# A nanobody against a glyoxalase

The target is a glyoxalase from Phycisphaerae bacterium.

Target sequence: MSTEANIEAGSEFLIVGVIETSIYVDDMKRSVDFYREILGFSLADAESGRRLTAMWAGPRQVLLICLRGGSVKPIEIRGGRIPPHDGRGPLHVCFGVPEESRESWRKRLAMKDIPLTGEVDWSTGGWSLYFDDPDGHVIELKSSDWSGRPI

Starting nanobody, numbered sequentially along the chain: QVQLQESGGGLVQAGGSLRLSCAASGTTLIIRASGWYRQAPGKERELVASIRRFFPPKYADSVKGRFTISRDNAKNTVYLQMNSLKPEDTAVYYCAVRVRPRSSSDEAFDYWGQGTQVTVSS

Predicted complex (target, then binder):
Amino acid sequence: MSTEANIEAGSEFLIVGVIETSIYVDDMKRSVDFYREILGFSLADAESGRRLTAMWAGPRQVLLICLRGGSVKPIEIRGGRIPPHDGRGPLHVCFGVPEESRESWRKRLAMKDIPLTGEVDWSTGGWSLYFDDPDGHVIELKSSDWSGRPI
Amino acid sequence: QVQLQESGGGLVQAGGSLRLSCAASGTTLIIRASGWYRQAPGKERELVASIRRFFPPKYADSVKGRFTISRDNAKNTVYLQMNSLKPEDTAVYYCAVRVRPRSSSDEAFDYWGQGTQVTVSS
């Protein structure tokens, strides 16, 4: 089972996960400051971009913060062409966090004056905390994967 | 302990402008939210505007488009720019701040200024 799947199916058509997801914002600096200061994310590039800023949301995963309306035309780069994209909110993003960090996150959000908008104890195991970002996007911190196993 | 000092009130003709300031002082000062309230004679105190980091300011419907709240974090000072003033804006204006972390049940401001009179003549 594992040996043949690893060699053939995995190498040809394998998806290894979501490595990038986008949100769309009205104020780049405000959003970058929010994700840095509240969630501890850091820039993936040397500096924040005016139209687009990538921030590390995991070891190999980025949150792509896009200025709303700033990517509605194709962009030509040396390696090819990036098709247009845009979005309207509220959008939703979930970040995985350790099971034991629930109270630490509650305290941090309160200390930073970020009100919780929701809190869930999942019947399958784990918990979630919900709050809004500056553009009204719904941020979730979740202690379990979709199967209920701790992160 | 936090102390609040309002300034910038006074007498102004209808259509005029005033800028209120509220400087906060105290040891170990962390201001989580700031706001302006007003109270006219015989009326209840009402929220005029409030502001906190990361989120848009809130305004009473009666002042939207005419008043602007802003903050200078380096000076621990909140401002209320009042334009197109009307006789109905006549009131004592109070600065308020919250220093306690927010909880789901606690929306109240913690400290209040002494108030500054704003009088708008017709």

All structures and outcomes here are computed predictions, and no binding has been measured.

## R32Y/F54T

The binder is altered at R32 in CDR1, which hydrogen-bonds to the backbone of target M111, and F54 in CDR2, which rests against target D33, F34, I38 and P134. Its predicted grip is greatly loosened by R32Y/F54T. No reliable pose emerges, and the two mutations' effects cannot be separated. The starting design remains the baseline.

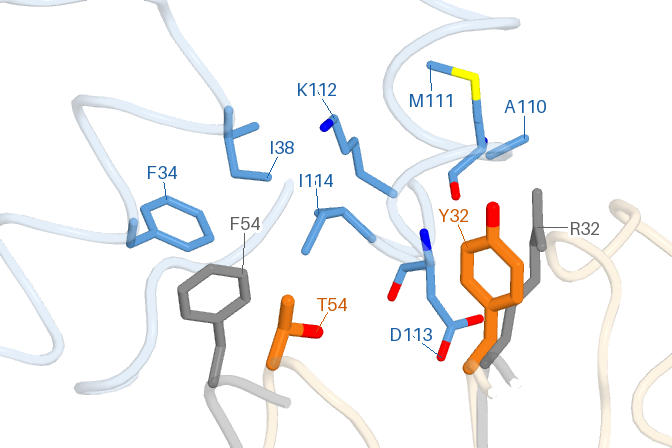
R32Y/F54T is laid onto the baseline pose, with old side chains gray, new ones orange and target residues, including F34, I38 and M111, blue. Dashes in these pictures mark polar contacts in a single prediction; only those that persist from model to model count as bonds in the text.

## P101A

Binder P101, in CDR3, only grazes target A110 and M111. In terms of predicted binding, P101A is a large step backward, leaving no dependable pose. Such light contacts do not explain the loss; proline may instead hold the loop in a useful shape.

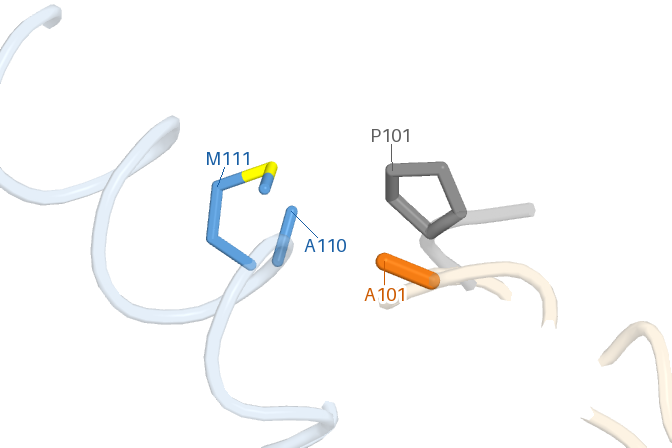
P101A is shown beside target A110 and M111.

## F54V/P101L

This variant puts valine in place of the binder's ring against target D33, F34, I38 and P134, and leucine in place of its proline near target A110 and M111. With F54V/P101L, modelled binding appears sharply diminished. The binder's placement becomes uncertain, perhaps through lost aromatic surface, a freer loop, or both.

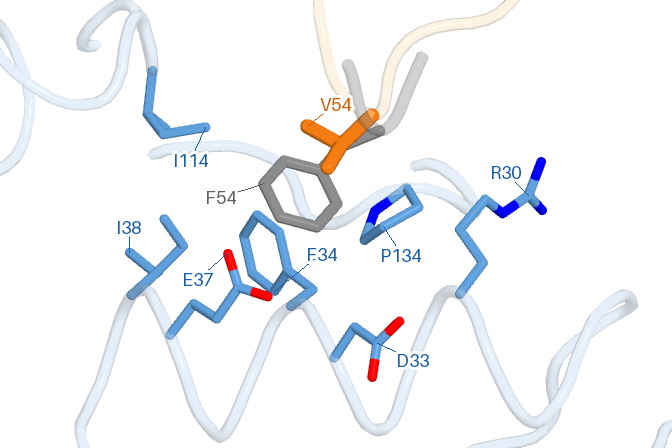
F54V is laid onto the baseline pose among target D33, F34, I38 and P134.

## R98H/P101W

In the binder's CDR3, R98 forms a salt bridge with target D113, while P101 brushes target A110 and M111. Following R98H/P101W, the complex is predicted to be far less stable, with no clear arrangement. Histidine is shorter than arginine and mostly neutral, and tryptophan is much bulkier than proline, so either could be responsible.

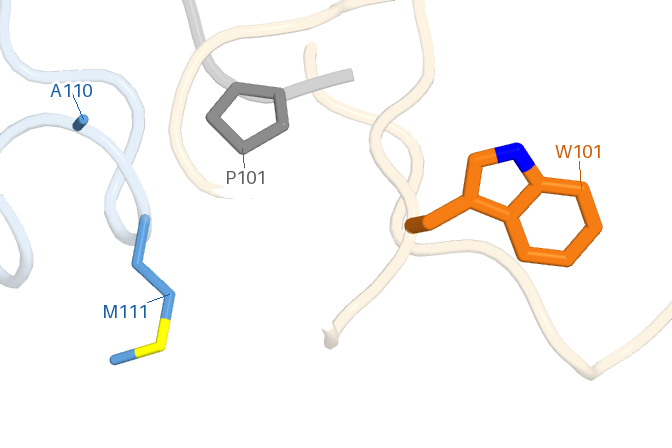
P101W is laid onto the baseline pose near target A110 and M111.

## R52D/R53S

In CDR2, binder R52 makes a salt bridge with target D113 and a hydrogen bond to its backbone, and binder R53 pairs with target E37. Carrying R52D/R53S, the binder is expected to bind much worse than the baseline. It cannot be placed reliably, plausibly because two positive charges vanish and a negative one arrives opposite an acidic surface.

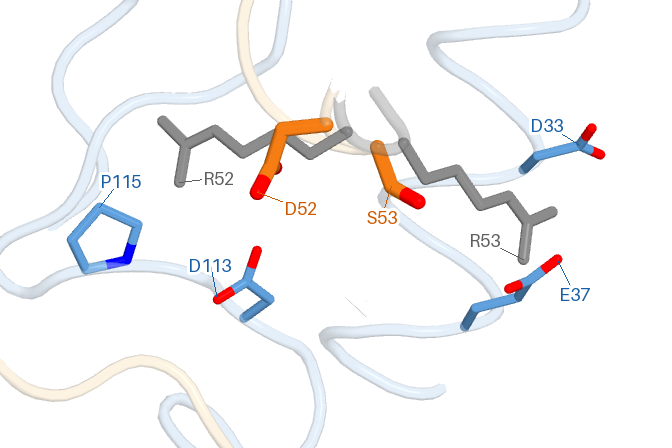
R52D/R53S is laid onto the baseline pose near target D33, E37, D113 and P115.

## R32E

R32E reverses the charge of the binder residue that hydrogen-bonds to the backbone of target M111. The mutation makes predicted binding weaker, and the pose is uncertain. A likely reason is that glutamate cannot donate a hydrogen bond to a backbone carbonyl, and nearby target D113 may also repel it.

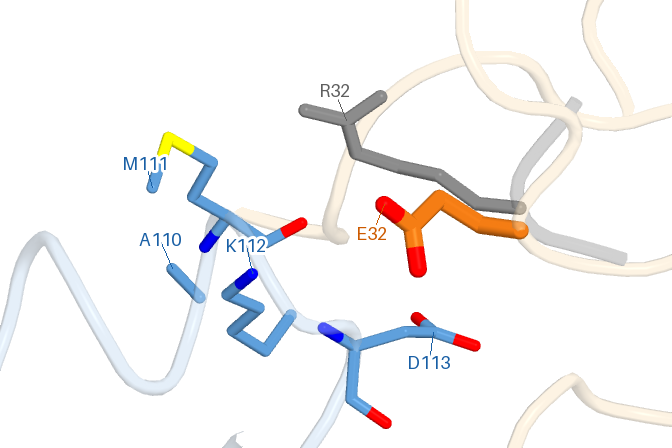
R32E is laid onto the baseline pose beside target M111 and D113.

## R32Y/R53K

The binder is altered by R32Y/R53K, replacing the arginines that engage the target's M111 backbone and E37. Its computed grip is thereby loosened, and no trustworthy pose results. Lysine keeps the positive charge while tyrosine does not, but this pair cannot show which mutation matters more.

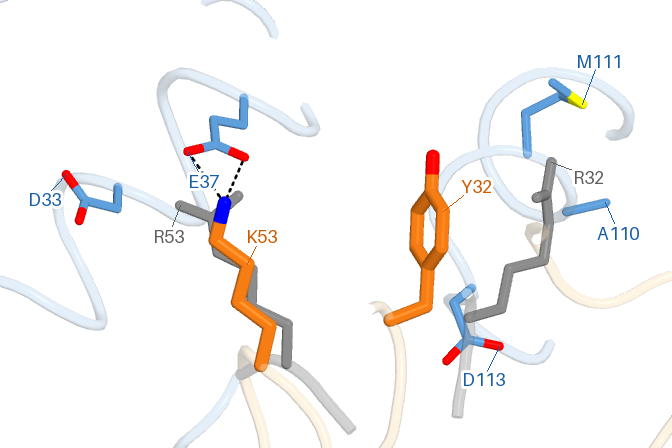
R32Y/R53K is shown with target E37, M111 and D113.

## F54W

F54W enlarges the binder's ring against target D33, F34, I38 and P134. For predicted binding, it is an improvement over the baseline and is carried forward. W54 keeps those partners and adds target E37 and I114, while binder F55 gains contact with target D132. The broader indole probably covers this partly hydrophobic patch more fully.

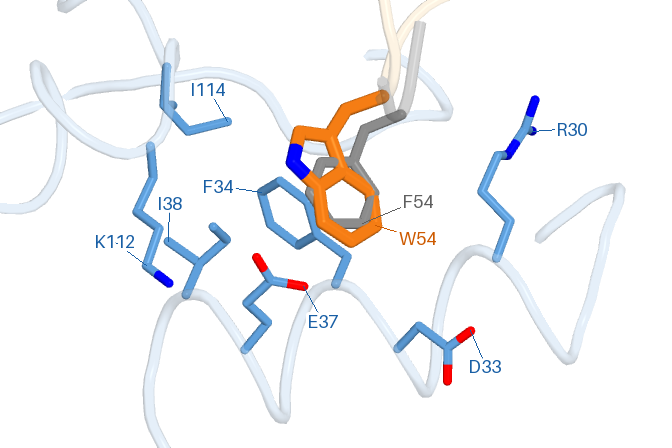
F54W is shown among target D33, F34, E37, I38 and I114.

## S103T

S103T adds a methyl group to a binder CDR3 residue with no consistent target contact. In its presence, modelled binding appears essentially unaffected, and the mutation is not kept. T103 now meets target A110, and binder R32 lies against target D113, but these additions apparently contribute little.

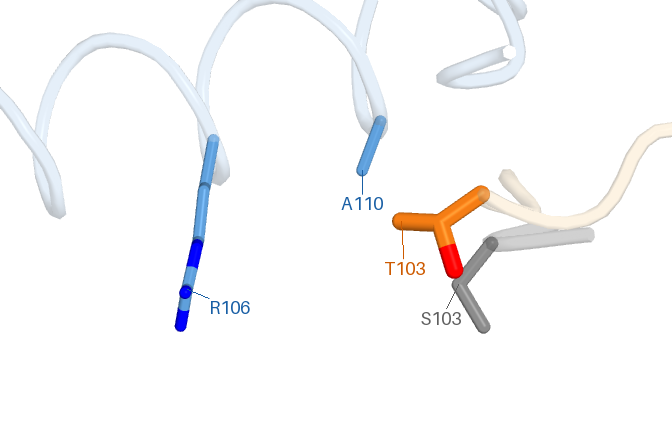
S103T is shown near target R106 and A110.

## W54Q

Glutamine replaces binder W54, which spans target D33, F34, E37, I38, I114 and P134. Following W54Q, the computed complex is much less stable and has no well-defined pose. A flexible, polar amide is probably a poor substitute for a ring against the nonpolar members of this patch.

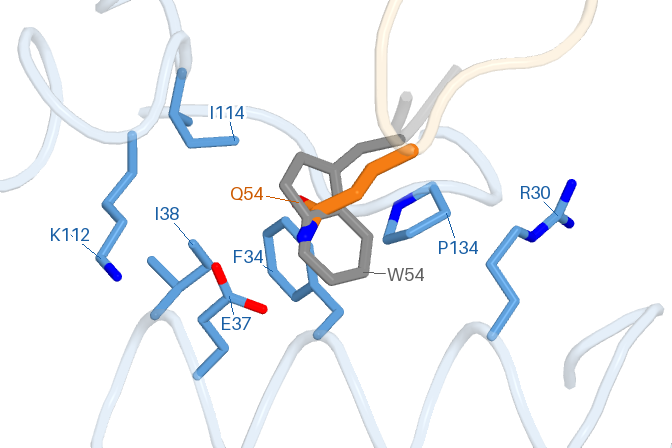
W54Q is laid onto the baseline pose among target F34, I38, I114 and P134.

## F55D

Binder F55, in CDR2, lies against target I114, P115 and D132. Carrying F55D, the binder is predicted to bind far worse than the baseline, and its position is unresolved. Aspartate presumably both forfeits hydrophobic contact and brings a like charge close to target D132.

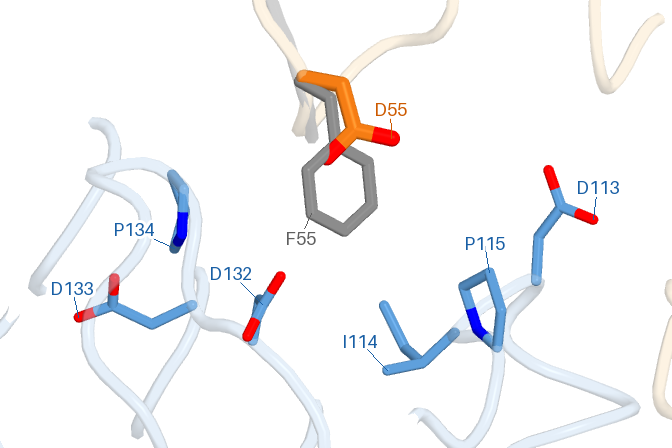
F55D is laid onto the baseline pose near target I114, P115 and D132.

## S105F

Binder S105, in CDR3, makes only glancing contact with target P115. S105F makes predicted binding stronger and joins F54W in the baseline. The new ring settles against that proline. Aromatic faces pair well with proline rings, which may account for the gain.

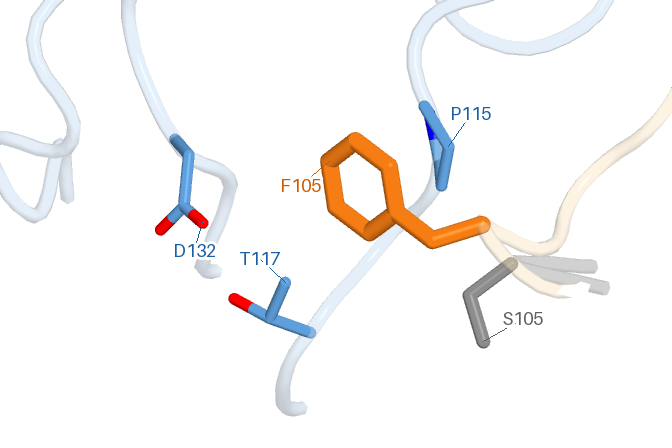
S105F is shown with target P115, T117 and D132.

## W54F/F55Y

The binder is altered at W54, which covers target D33, F34, E37, I38, I114 and P134, and at F55, which in this baseline touches target I114, D132 and P134. W54F/F55Y tightens its predicted grip, and both mutations are carried forward alongside S105F.

The restored F54 gives up target E37 and I114. Y55 keeps its predecessor's contacts, adds target P115 and hydrogen-bonds to the backbone of target D132. That bond is a plausible source of the gain, although F55Y is not tested alone.

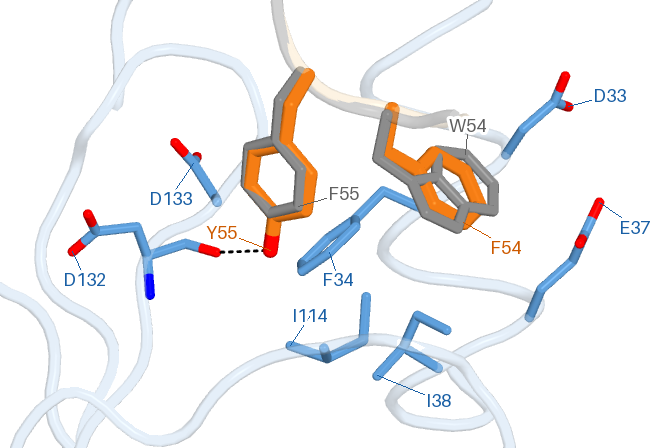
W54F/F55Y is shown among target F34, I38, I114 and D132.

## R32Y

Binder R32 now lies against target D113 and forms a salt bridge with it, besides hydrogen-bonding to the backbone of target M111. In terms of predicted binding, R32Y is a major step backward, with no credible pose. Tyrosine probably cannot reproduce arginine's combination of reach, hydrogen bonding and charge.

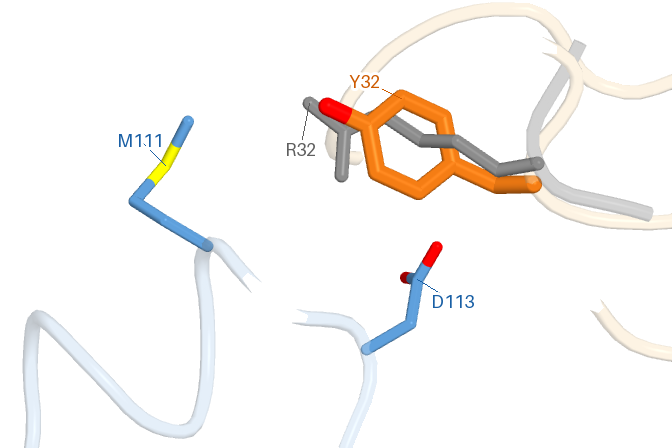
R32Y is laid onto the baseline pose beside target M111 and D113.

## Y55A/R98V

Binder Y55 contacts target I114, P115, D132 and P134 and bonds to the D132 backbone, while binder R98 pairs with target D113. With Y55A/R98V, modelled binding appears greatly diminished, and the binder finds no settled position. Losing the ring with its hydroxyl, the salt bridge, or both could explain this.

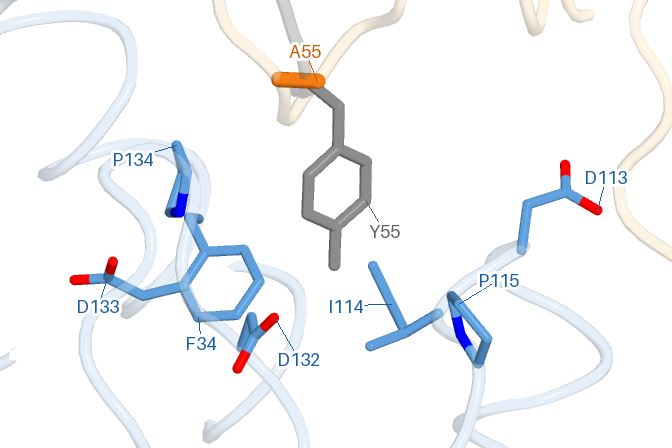
Y55A is shown near target I114, P115, D132 and P134.

## The final design: F55Y/S105F

The best design differs from the start only by F55Y/S105F, since position 54 has returned to phenylalanine. It is predicted to bind far better than the start, with moderate confidence in the modelled interface.

Final sequence: QVQLQESGGGLVQAGGSLRLSCAASGTTLIIRASGWYRQAPGKERELVASIRRFYPPKYADSVKGRFTISRDNAKNTVYLQMNSLKPEDTAVYYCAVRVRPRSSFDEAFDYWGQGTQVTVSS

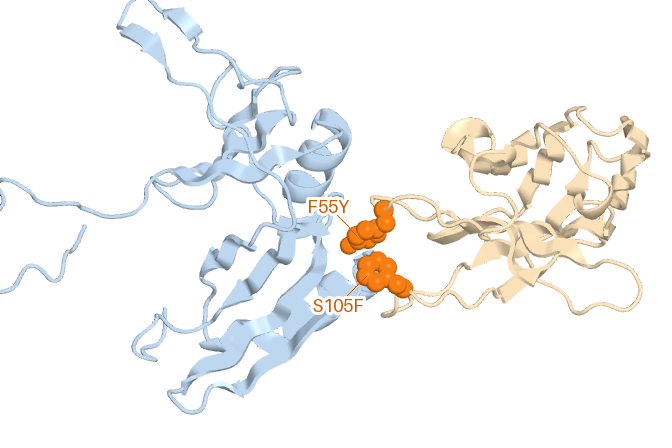
The whole complex shows the target in pale blue and the binder in pale orange, with the F55Y/S105F side chains as orange spheres.

## What this target wants from a binder

The predictions favor aromatic rings on the target's nonpolar patches. Binder position 54 suits phenylalanine or tryptophan against target F34, I38 and P134. Position 55 does best as tyrosine, alongside F54, reaching the backbone of target D132, and phenylalanine at 105 covers target P115.

They also favor keeping the surrounding arginines. Binder R32, R52 and R98 converge on target D113, R32 also holds the target's M111 backbone, and binder R53 pairs with target E37. The evidence is firmest for R32, the only one mutated alone. Binder P101 is worth keeping too: in the final model it rests on target M111, while the backbone of neighboring R102 hydrogen-bonds to target D113.

The predictions disfavor small or polar nonaromatic side chains at binder positions 54 and 55, replacement of P101, and acidic residues facing the target's own carboxylates.